# Editing a nanobody against the ribonuclease P protein

The target is the protein component of bacterial ribonuclease P, the enzyme that trims the 5′ ends of precursor tRNAs. The site spans strands, helices and loops, and combines a hydrophobic patch with many basic side chains.

Target sequence: MKSIYRLKKNYQYNYVYKHSQSVADNYFVLLYTKSNVKQTKFGFSVSKKFGHAVQRNRIRRQMKAAVSGLIDEVKCGYNAIFIPRKSEPYDYATIVDSFRKLLARAEMLQ

Starting nanobody: DVQLVESGGGLVQPGGSLRLSCAASESISRDYPMAWYRQGPGEQRELVAVITARGNTNYADSVKGRFTISRDNAKNMVYLLMSNLRPEDTAVYYCNRIGDEPWGQGTQVTVSS

Computed backbone of the complex, before any changes:
């Protein structure tokens, strides 16, 4: 995922945590808020209790890939964080379908 | 040292109710989404309820309509009201903010006839 679409710093995550609304399904929680930046940015919060490091890195890579595949459908001007709800493995199609549905519920799709 | 403490667990019959409490320091709870997790015997930890800093709530399907998360930011408290409890709700319940470590000791809920 290109770095222009990523939340990178702790203060960016904390801003979303403080100001966000949420939507969720059985797989993910999406936290989102309007931002003063032009380009929408995404973060990913994976708890250390989600699984071992390999499992956490796999879900992070899958989430980044899912956002990259959807980014052209997303409105500008948001900061958002995706959070997986369970530590079990997800197939990639499930992740993409969940992300699209949650972004639609958040009114973040063009 | 210990920045949050879960309480209110116990033994309850199926169909019963319990209210769990989470006492957290201001540095943990204010301005953050808070969550309740649970871990049943031999199971992985599961996120069951979330409340955002602004009060929006979301639940796992397994607890929707039976559990209610709430917060009192003035007292740095988070609550989980559990109704119509089932044996499968038996678990250690943990409170924490989203993305935070460490975890508290949890509070045991046992639903048994």
């Amino acid at each position: 995922m290109k770095s222009i679409y990523r939340l990178k710093k702790n203060y960016q995550y904390n801003y979303v945590y403080k100001h966000s609304q949420s939507v969720a399904d059985n797989y993910f929680v999406l936290l989102y808020t309007k931002s003063n930046v032009k380009q929408t940015k995404f973060g990913f919060s994976v708890s250390k209790k989600f699984g071992h490091a390999v499992q956490r890195n796999r879900i992070r890579r899958q989430m980044k890939a899912a956002v990259s595949g959807l980014i052209d459908e997303v409105k500008c001007g948001y900061n958002a964080i995706f959070i997986p709800r369970k530590s079990e493995p997800y197939d990639y199609a499930t992740i993409v379908d969940s992300f699209r549905k949650l972004l639609a519920r958040a009114e973040m799709l063009q | 040292d210990v920045q949050l403490v879960e309480s209110g667990g116990g033994l309850v019959q199926p169909g019963g109710s319990l209210r769990l409490s989470c006492a957290a320091s201001e540095s943990i709870s204010r301005d953050y989404p808070m969550a309740w997790y649970r871990q049943g015997p031999g199971e992985q930890r599961e996120l069951v309820a979330v409340i955002t800093a602004r009060g929006n709530t979301n639940y796992a399907d397994s607890v929707k309509g039976r559990f209610t998360i709430s917060r009192d930011n003035a007292k740095n408290m988070v609550y989980l009201l559990m109704s119509n409890l089932r044996p499968e709700d038996t678990a250690v319940y943990y409170c924490n903010r989203i993305g935070d470590e460490p975890w508290g000791q949890g509070t045991q809920v046992t639903v048994s006839s």

Every structure and binding effect here is computed, and none has been measured. Numbering runs sequentially along each chain, without an antibody scheme. Residues belong to the nanobody unless assigned to the target.

In the starting model, CDR1 rests on target Tyr17 and Lys18, CDR2 reaches target His19, Ser22 and Ala24, and CDR3 meets target Tyr17, Lys48 and Ile83. The framework adds contacts, notably with target Arg85. Each step edits the current lead, the best design so far, and is compared with it.

## Step 1: T52S+R54D

T52S+R54D is predicted to be deleterious. In CDR2, Thr52 grazes target Ser20, Ser22 and Leu31, while Arg54 rests on target His19. The edits remove a methyl group and reverse a charge. The variant cannot be placed reliably, so its contacts are unknown.

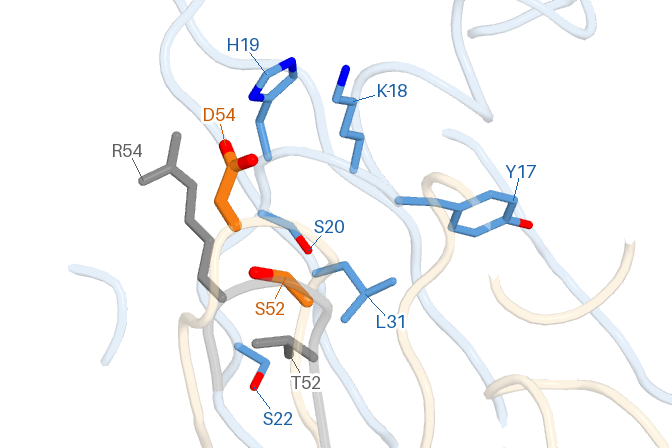
T52S+R54D near target His19, Ser22 and Leu31, with old side chains gray, new ones orange and target residues blue. Throughout, dashed lines are the polar contacts of just the one model drawn; the text goes by what most predictions agree on, which may be fewer bonds.

## Step 2: Y32F+T52I

With Y32F+T52I, predicted affinity decreases sharply. Tyr32 in CDR1 hydrogen-bonds to target Asn14 and lies against target Tyr17. Phenylalanine lacks its hydroxyl, and isoleucine may crowd position 52, but no dependable model confirms either explanation.

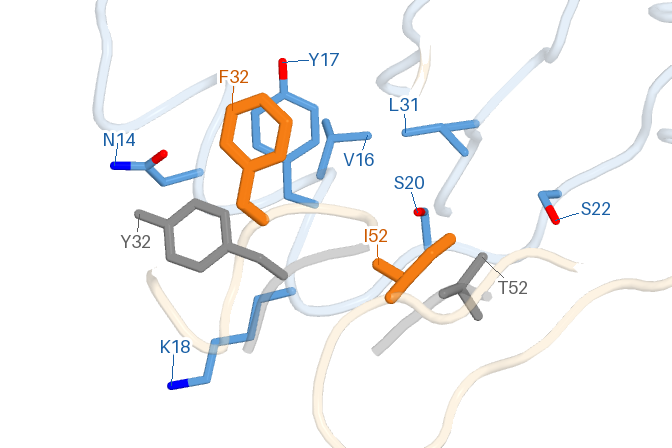
Y32F+T52I beside target Asn14, Tyr17 and Ser22.

## Step 3: R54E+N56D

R54E+N56D is predicted to be strongly deleterious. Arg54 contacts target His19, and Asn56 brushes target Gln21 and Ser22. Where the new CDR2 acids would sit is uncertain, but a basic target does not automatically reward negative charge.

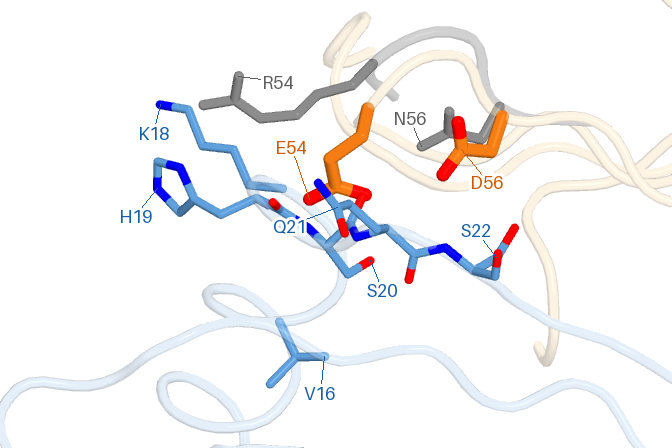
R54E+N56D overlaid on the earlier pose, near target His19, Gln21 and Ser22.

## Step 4: Y32F+T52V+R54M

Predicted affinity decreases greatly with Y32F+T52V+R54M. The edits remove the hydroxyls near target Asn14 and Ser22, along with the charge beside target His19. Lost polarity may matter, though the binding geometry is unresolved.

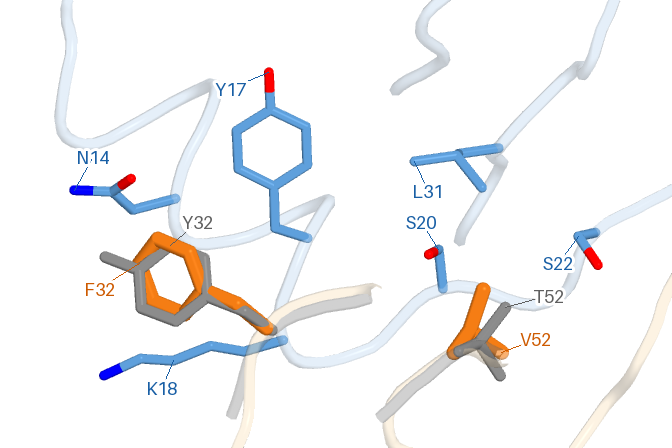
Y32F+T52V with target Asn14, Tyr17 and Ser22.

## Step 5: I98T+G99R

The CDR3 pair I98T+G99R is predicted to be deleterious, so the starting design remains the current lead. Ile98 sits against target Tyr17 and Ile83, and Gly99 skims target Ser45. No trustworthy pose emerges. Threonine may cover the hydrophobic patch poorly, or arginine may lack room.

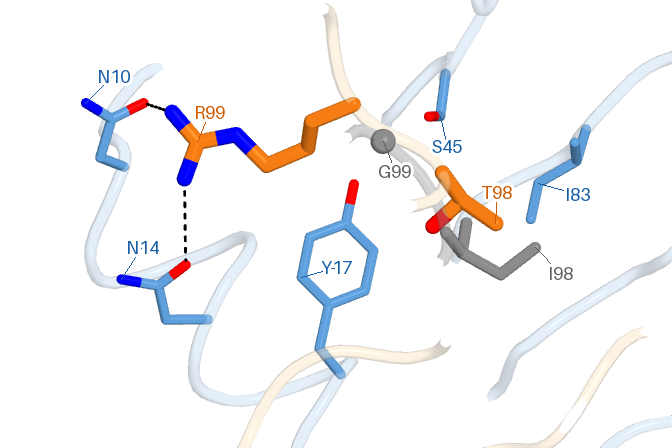
I98T+G99R near target Tyr17, Ser45 and Ile83.

## Step 6: D31N+A53V+G99A

D31N+A53V+G99A is predicted to be beneficial and becomes the current lead. Val53 keeps alanine's contact with target Lys18, whereas Asn31 touches that lysine more lightly than aspartate does. Ala99 extends glycine's faint contact with target Ser45 to target Val46, Ser47 and Ile83. Modest nonpolar additions may improve the fit, but no single edit can take the credit.

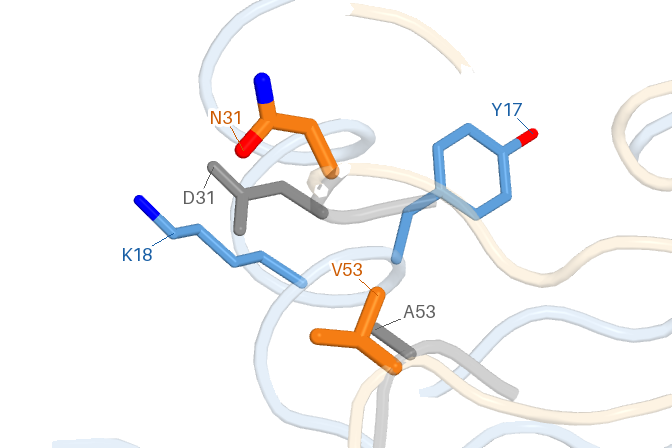
D31N+A53V beside target Tyr17 and Lys18.

## Step 7: V53Y+N56H+N58Q

V53Y+N56H+N58Q brings a large decrease in predicted affinity. In the current lead, Val53 meets target Lys18, both asparagines hydrogen-bond to target Ser22, and Asn58 also bonds to target Arg85. Larger side chains may disrupt this closely spaced network, although their placement is unknown.

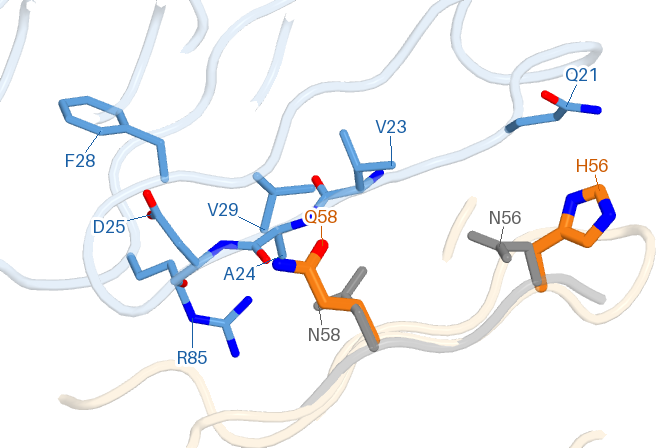
N56H+N58Q overlaid on the earlier pose, near target Gln21, Ala24 and Arg85.

## Step 8: Y32L+T52K+I98D

Y32L+T52K+I98D is predicted to be highly deleterious. Tyr32 leans on target Tyr17, Thr52 lies near target Leu31, and Ile98 contacts target Val29 and Ile83. Burying charges against these nonpolar groups is probably costly, but the variant gives no reliable structure.

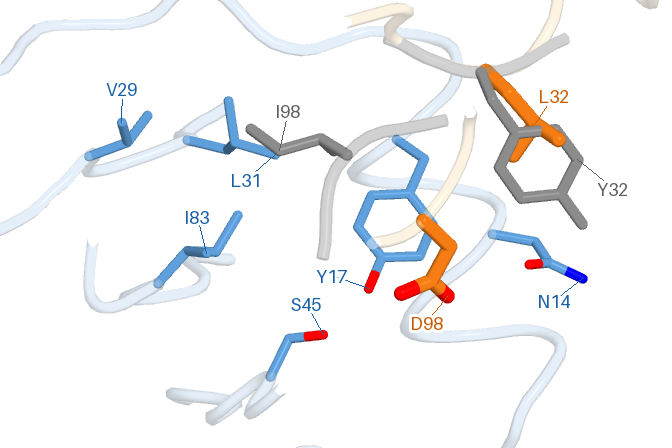
Y32L+I98D overlaid on the earlier pose, with target Tyr17, Val29 and Ile83.

## Step 9: R54D+Y59P

Predicted affinity decreases with R54D+Y59P. Asp54 settles against target Lys18, replacing arginine's light contacts with target Lys18, His19 and Ser20. Pro59 loses tyrosine's slight touch on target Arg85, and neighboring Asn58 loses its hydrogen bond to that arginine. Proline may distort the local backbone, though the charge reversal could also contribute.

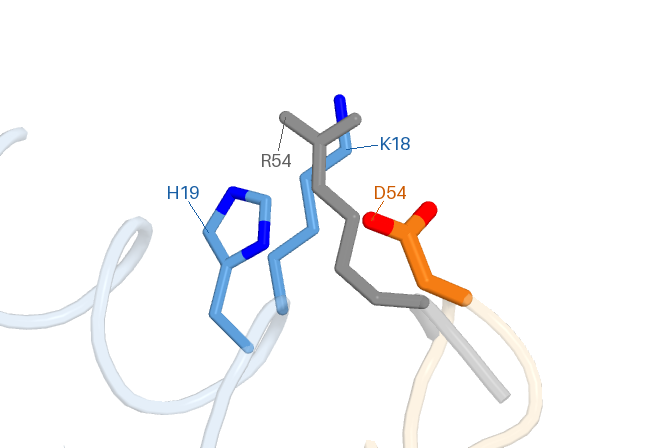
R54D near target Lys18 and His19, with the old binder overlaid on the new pose.

## Step 10: V50L+R54K

With V50L+R54K, predicted affinity increases, and both edits carry forward. Val50 grazes only target Val29, while leucine also reaches target Ser22 and Leu31. Lys54 turns arginine's loose contact with target His19 into packing and a hydrogen bond to its backbone. Elsewhere, Asn31 gains a hydrogen bond to target Lys18, and Ile98 regains contact with target Tyr17. Together, the edits appear to refine shape while preserving chemistry.

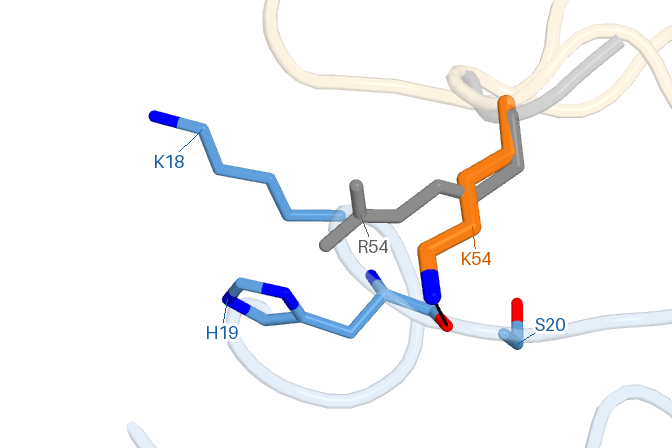
R54K beside target Lys18, His19 and Ser20.

## Step 11: T57I+I98L+D100E

T57I+I98L+D100E is predicted to be deleterious. Leu98 keeps target Ile83 but trades target Tyr17 for target Leu31. Ile57 loses a faint contact with target Ser22, and Glu100 newly brushes target Tyr17. Although Tyr32 regains its bond to target Asn14, framework Gln44 stops packing against target Ser87, and Leu47 loses its packing and backbone pairing with target Arg85. These distant losses may explain the result.

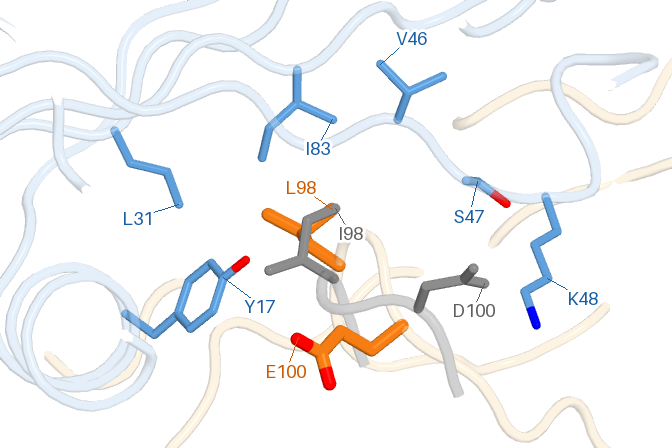
I98L+D100E with target Tyr17, Leu31 and Ile83.

## Step 12: R30W+P33L+L50G

R30W+P33L+L50G decreases predicted affinity steeply. Arg30 has no lasting contact, but Pro33 rests on target Tyr17 and Leu50 borders target Val29 and Leu31. With no dependable pose, a loosened CDR1 and a cavity at position 50 remain conjectures.

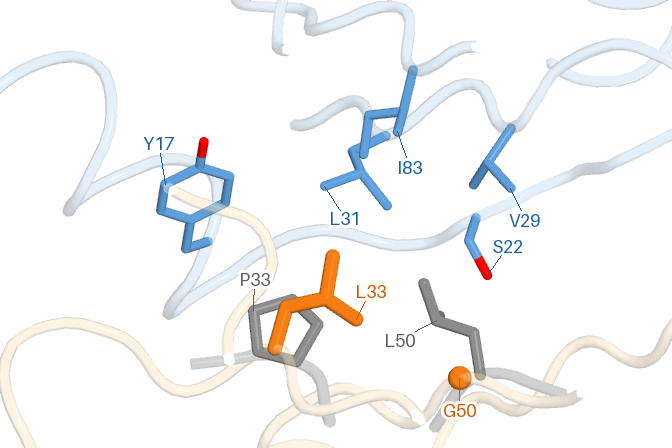
P33L+L50G near target Tyr17, Val29 and Leu31.

## Step 13: R30H+N31M

R30H+N31M is predicted to be neutral and is not kept. Neither residue at position 30 engages the target steadily. Met31 gives up the hydrogen bond to target Lys18 for glancing contacts with target Tyr17 and Lys18, and Gln44 loses its packing against target Ser87. These interactions seem dispensable here.

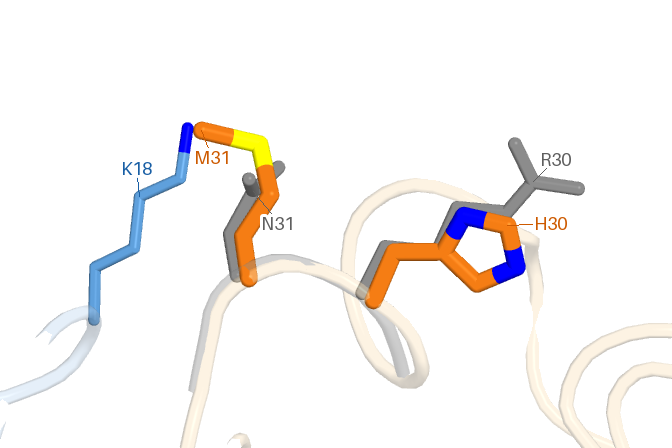
R30H+N31M beside target Lys18.

## Step 14: P33K+L50I

P33K+L50I is predicted to be severely deleterious. A flexible cation replaces the proline ring against target Tyr17, and the side chain near target Val29 now branches closer to the backbone. Either could spoil the fit, but the new contacts cannot be established.

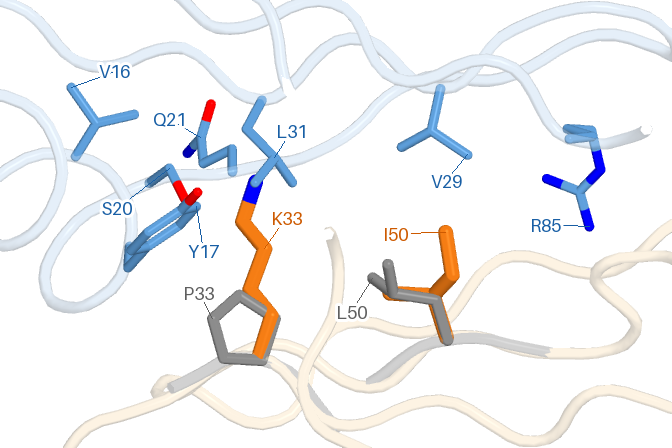
P33K+L50I overlaid on the earlier pose, near target Tyr17, Val29 and Leu31.

## Step 15: N58Y+A99L

Predicted affinity decreases sharply with N58Y+A99L. Asn58 bridges target Ser22 and Arg85 through hydrogen bonds, while Ala99 lightly meets target Tyr17 and Ser45. The replacements may be too bulky, though the model is too uncertain to show this.

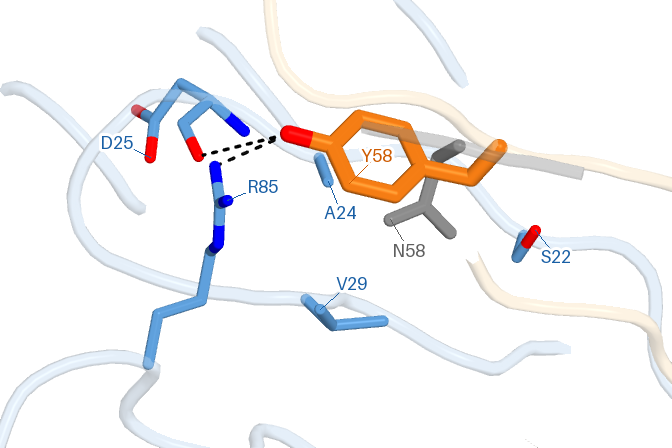
N58Y with target Ser22, Ala24 and Arg85.

## Step 16: L50Y+N58D

L50Y+N58D is predicted to be deleterious. Where leucine makes only light contacts, Tyr50 hydrogen-bonds to target Ser22 and presses against target Ala24 and Val29. Asp58 forms a salt bridge with target Arg85. However, positions 56 and 58 lose hydrogen bonds to target Ser22, Asn31 loses its bond to target Lys18, and Glu46 stops packing against target Lys86. Attractive new contacts may not repay a disrupted network.

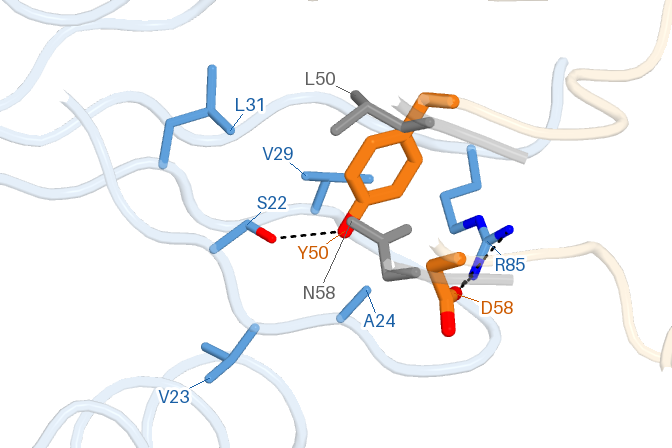
L50Y+N58D among target Ser22, Ala24, Val29 and Arg85.

## Step 17: L50R+Y59W

L50R+Y59W greatly decreases predicted affinity. Leu50 faces target Val29 and Leu31, probably a poor setting for arginine's charge, and tryptophan adds bulk where Tyr59 skims target Arg85. The variant has no convincing placement.

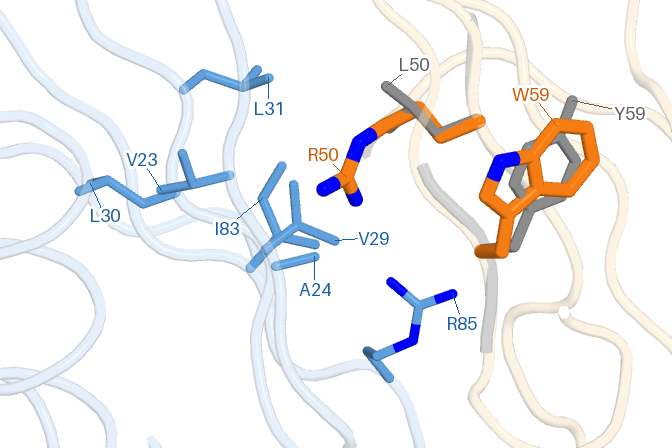
L50R+Y59W overlaid on the earlier pose, near target Val29, Leu31 and Arg85.

## Step 18: T57P+D100G

T57P+D100G is predicted to be beneficial and gives the new current lead. Pro57 loses threonine's faint contact with target Ser22, and position 100 has no steady partner before or after. The contacts do not explain the gain. Altered loop conformation is one possibility, since proline restricts a backbone and glycine frees it.

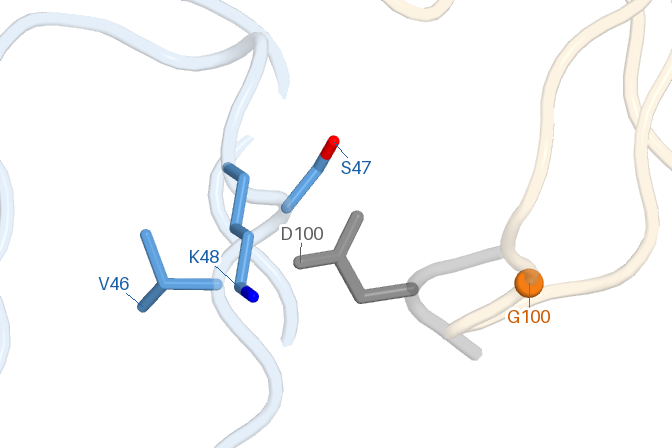
D100G near target Val46, Ser47 and Lys48.

## Step 19: T52V+V53M

With T52V+V53M, predicted affinity decreases. Val52 retains most of threonine's light contacts, and Met53, like valine, lies against target Lys18. Asn31 loses its hydrogen bond to that lysine, while Tyr32 gains one to target Asn14 and Lys54 gains a backbone bond to target Ser20. This exchange offers no clear explanation.

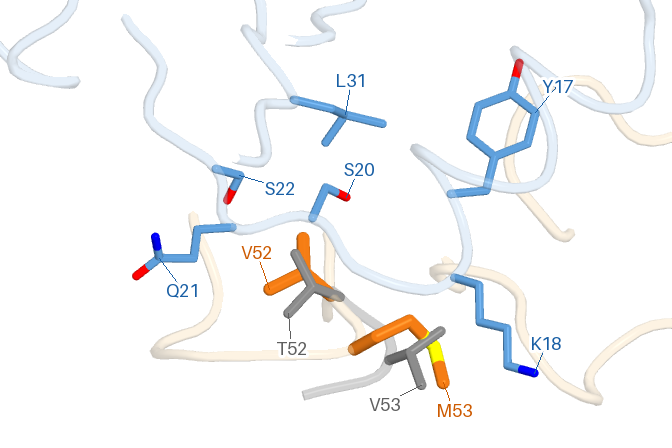
T52V+V53M beside target Lys18, Ser20 and Ser22.

## The final design

The best design comes from step 18 and carries D31N+V50L+A53V+R54K+T57P+G99A+D100G. Its predicted affinity is far higher than the starting nanobody's, and its interface is modelled with confidence.

Final sequence: DVQLVESGGGLVQPGGSLRLSCAASESISRNYPMAWYRQGPGEQRELVALITVKGNPNYADSVKGRFTISRDNAKNMVYLLMSNLRPEDTAVYYCNRIAGEPWGQGTQVTVSS

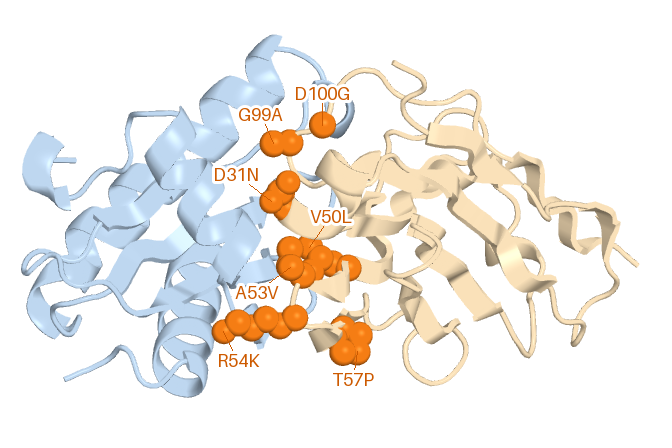
The final complex, with the target pale blue, the nanobody pale orange and side chains that differ from the start as orange spheres.

## What this target wants from a binder

The predictions favor nonpolar cover for the hydrophobic patch: Tyr32 and Pro33 against target Tyr17, Ile98 against target Tyr17 and Ile83, and Leu50 near target Val29 and Leu31. Around it, they favor compact Val53 at target Lys18, Lys54 at target His19, and the short amide of Asn58 between target Ser22 and Arg85. Proline at 57 and small residues at 99 and 100 accompany predicted gains.

The framework also carries the modelled interface. Gln44, Glu46 and Leu47 hold the target loop from Arg85 to Ser87, Asp61 bonds to target Asn26, and Trp103 meets target Lys49.

The predictions disfavor designs with acids at 54, 56 or 58, charges facing the hydrophobic patch, bulky residues at 58 or 99, or replacements for Tyr32, Pro33, Thr52 or Ile98. Because every step combines edits, these preferences are inferred from groups of changes.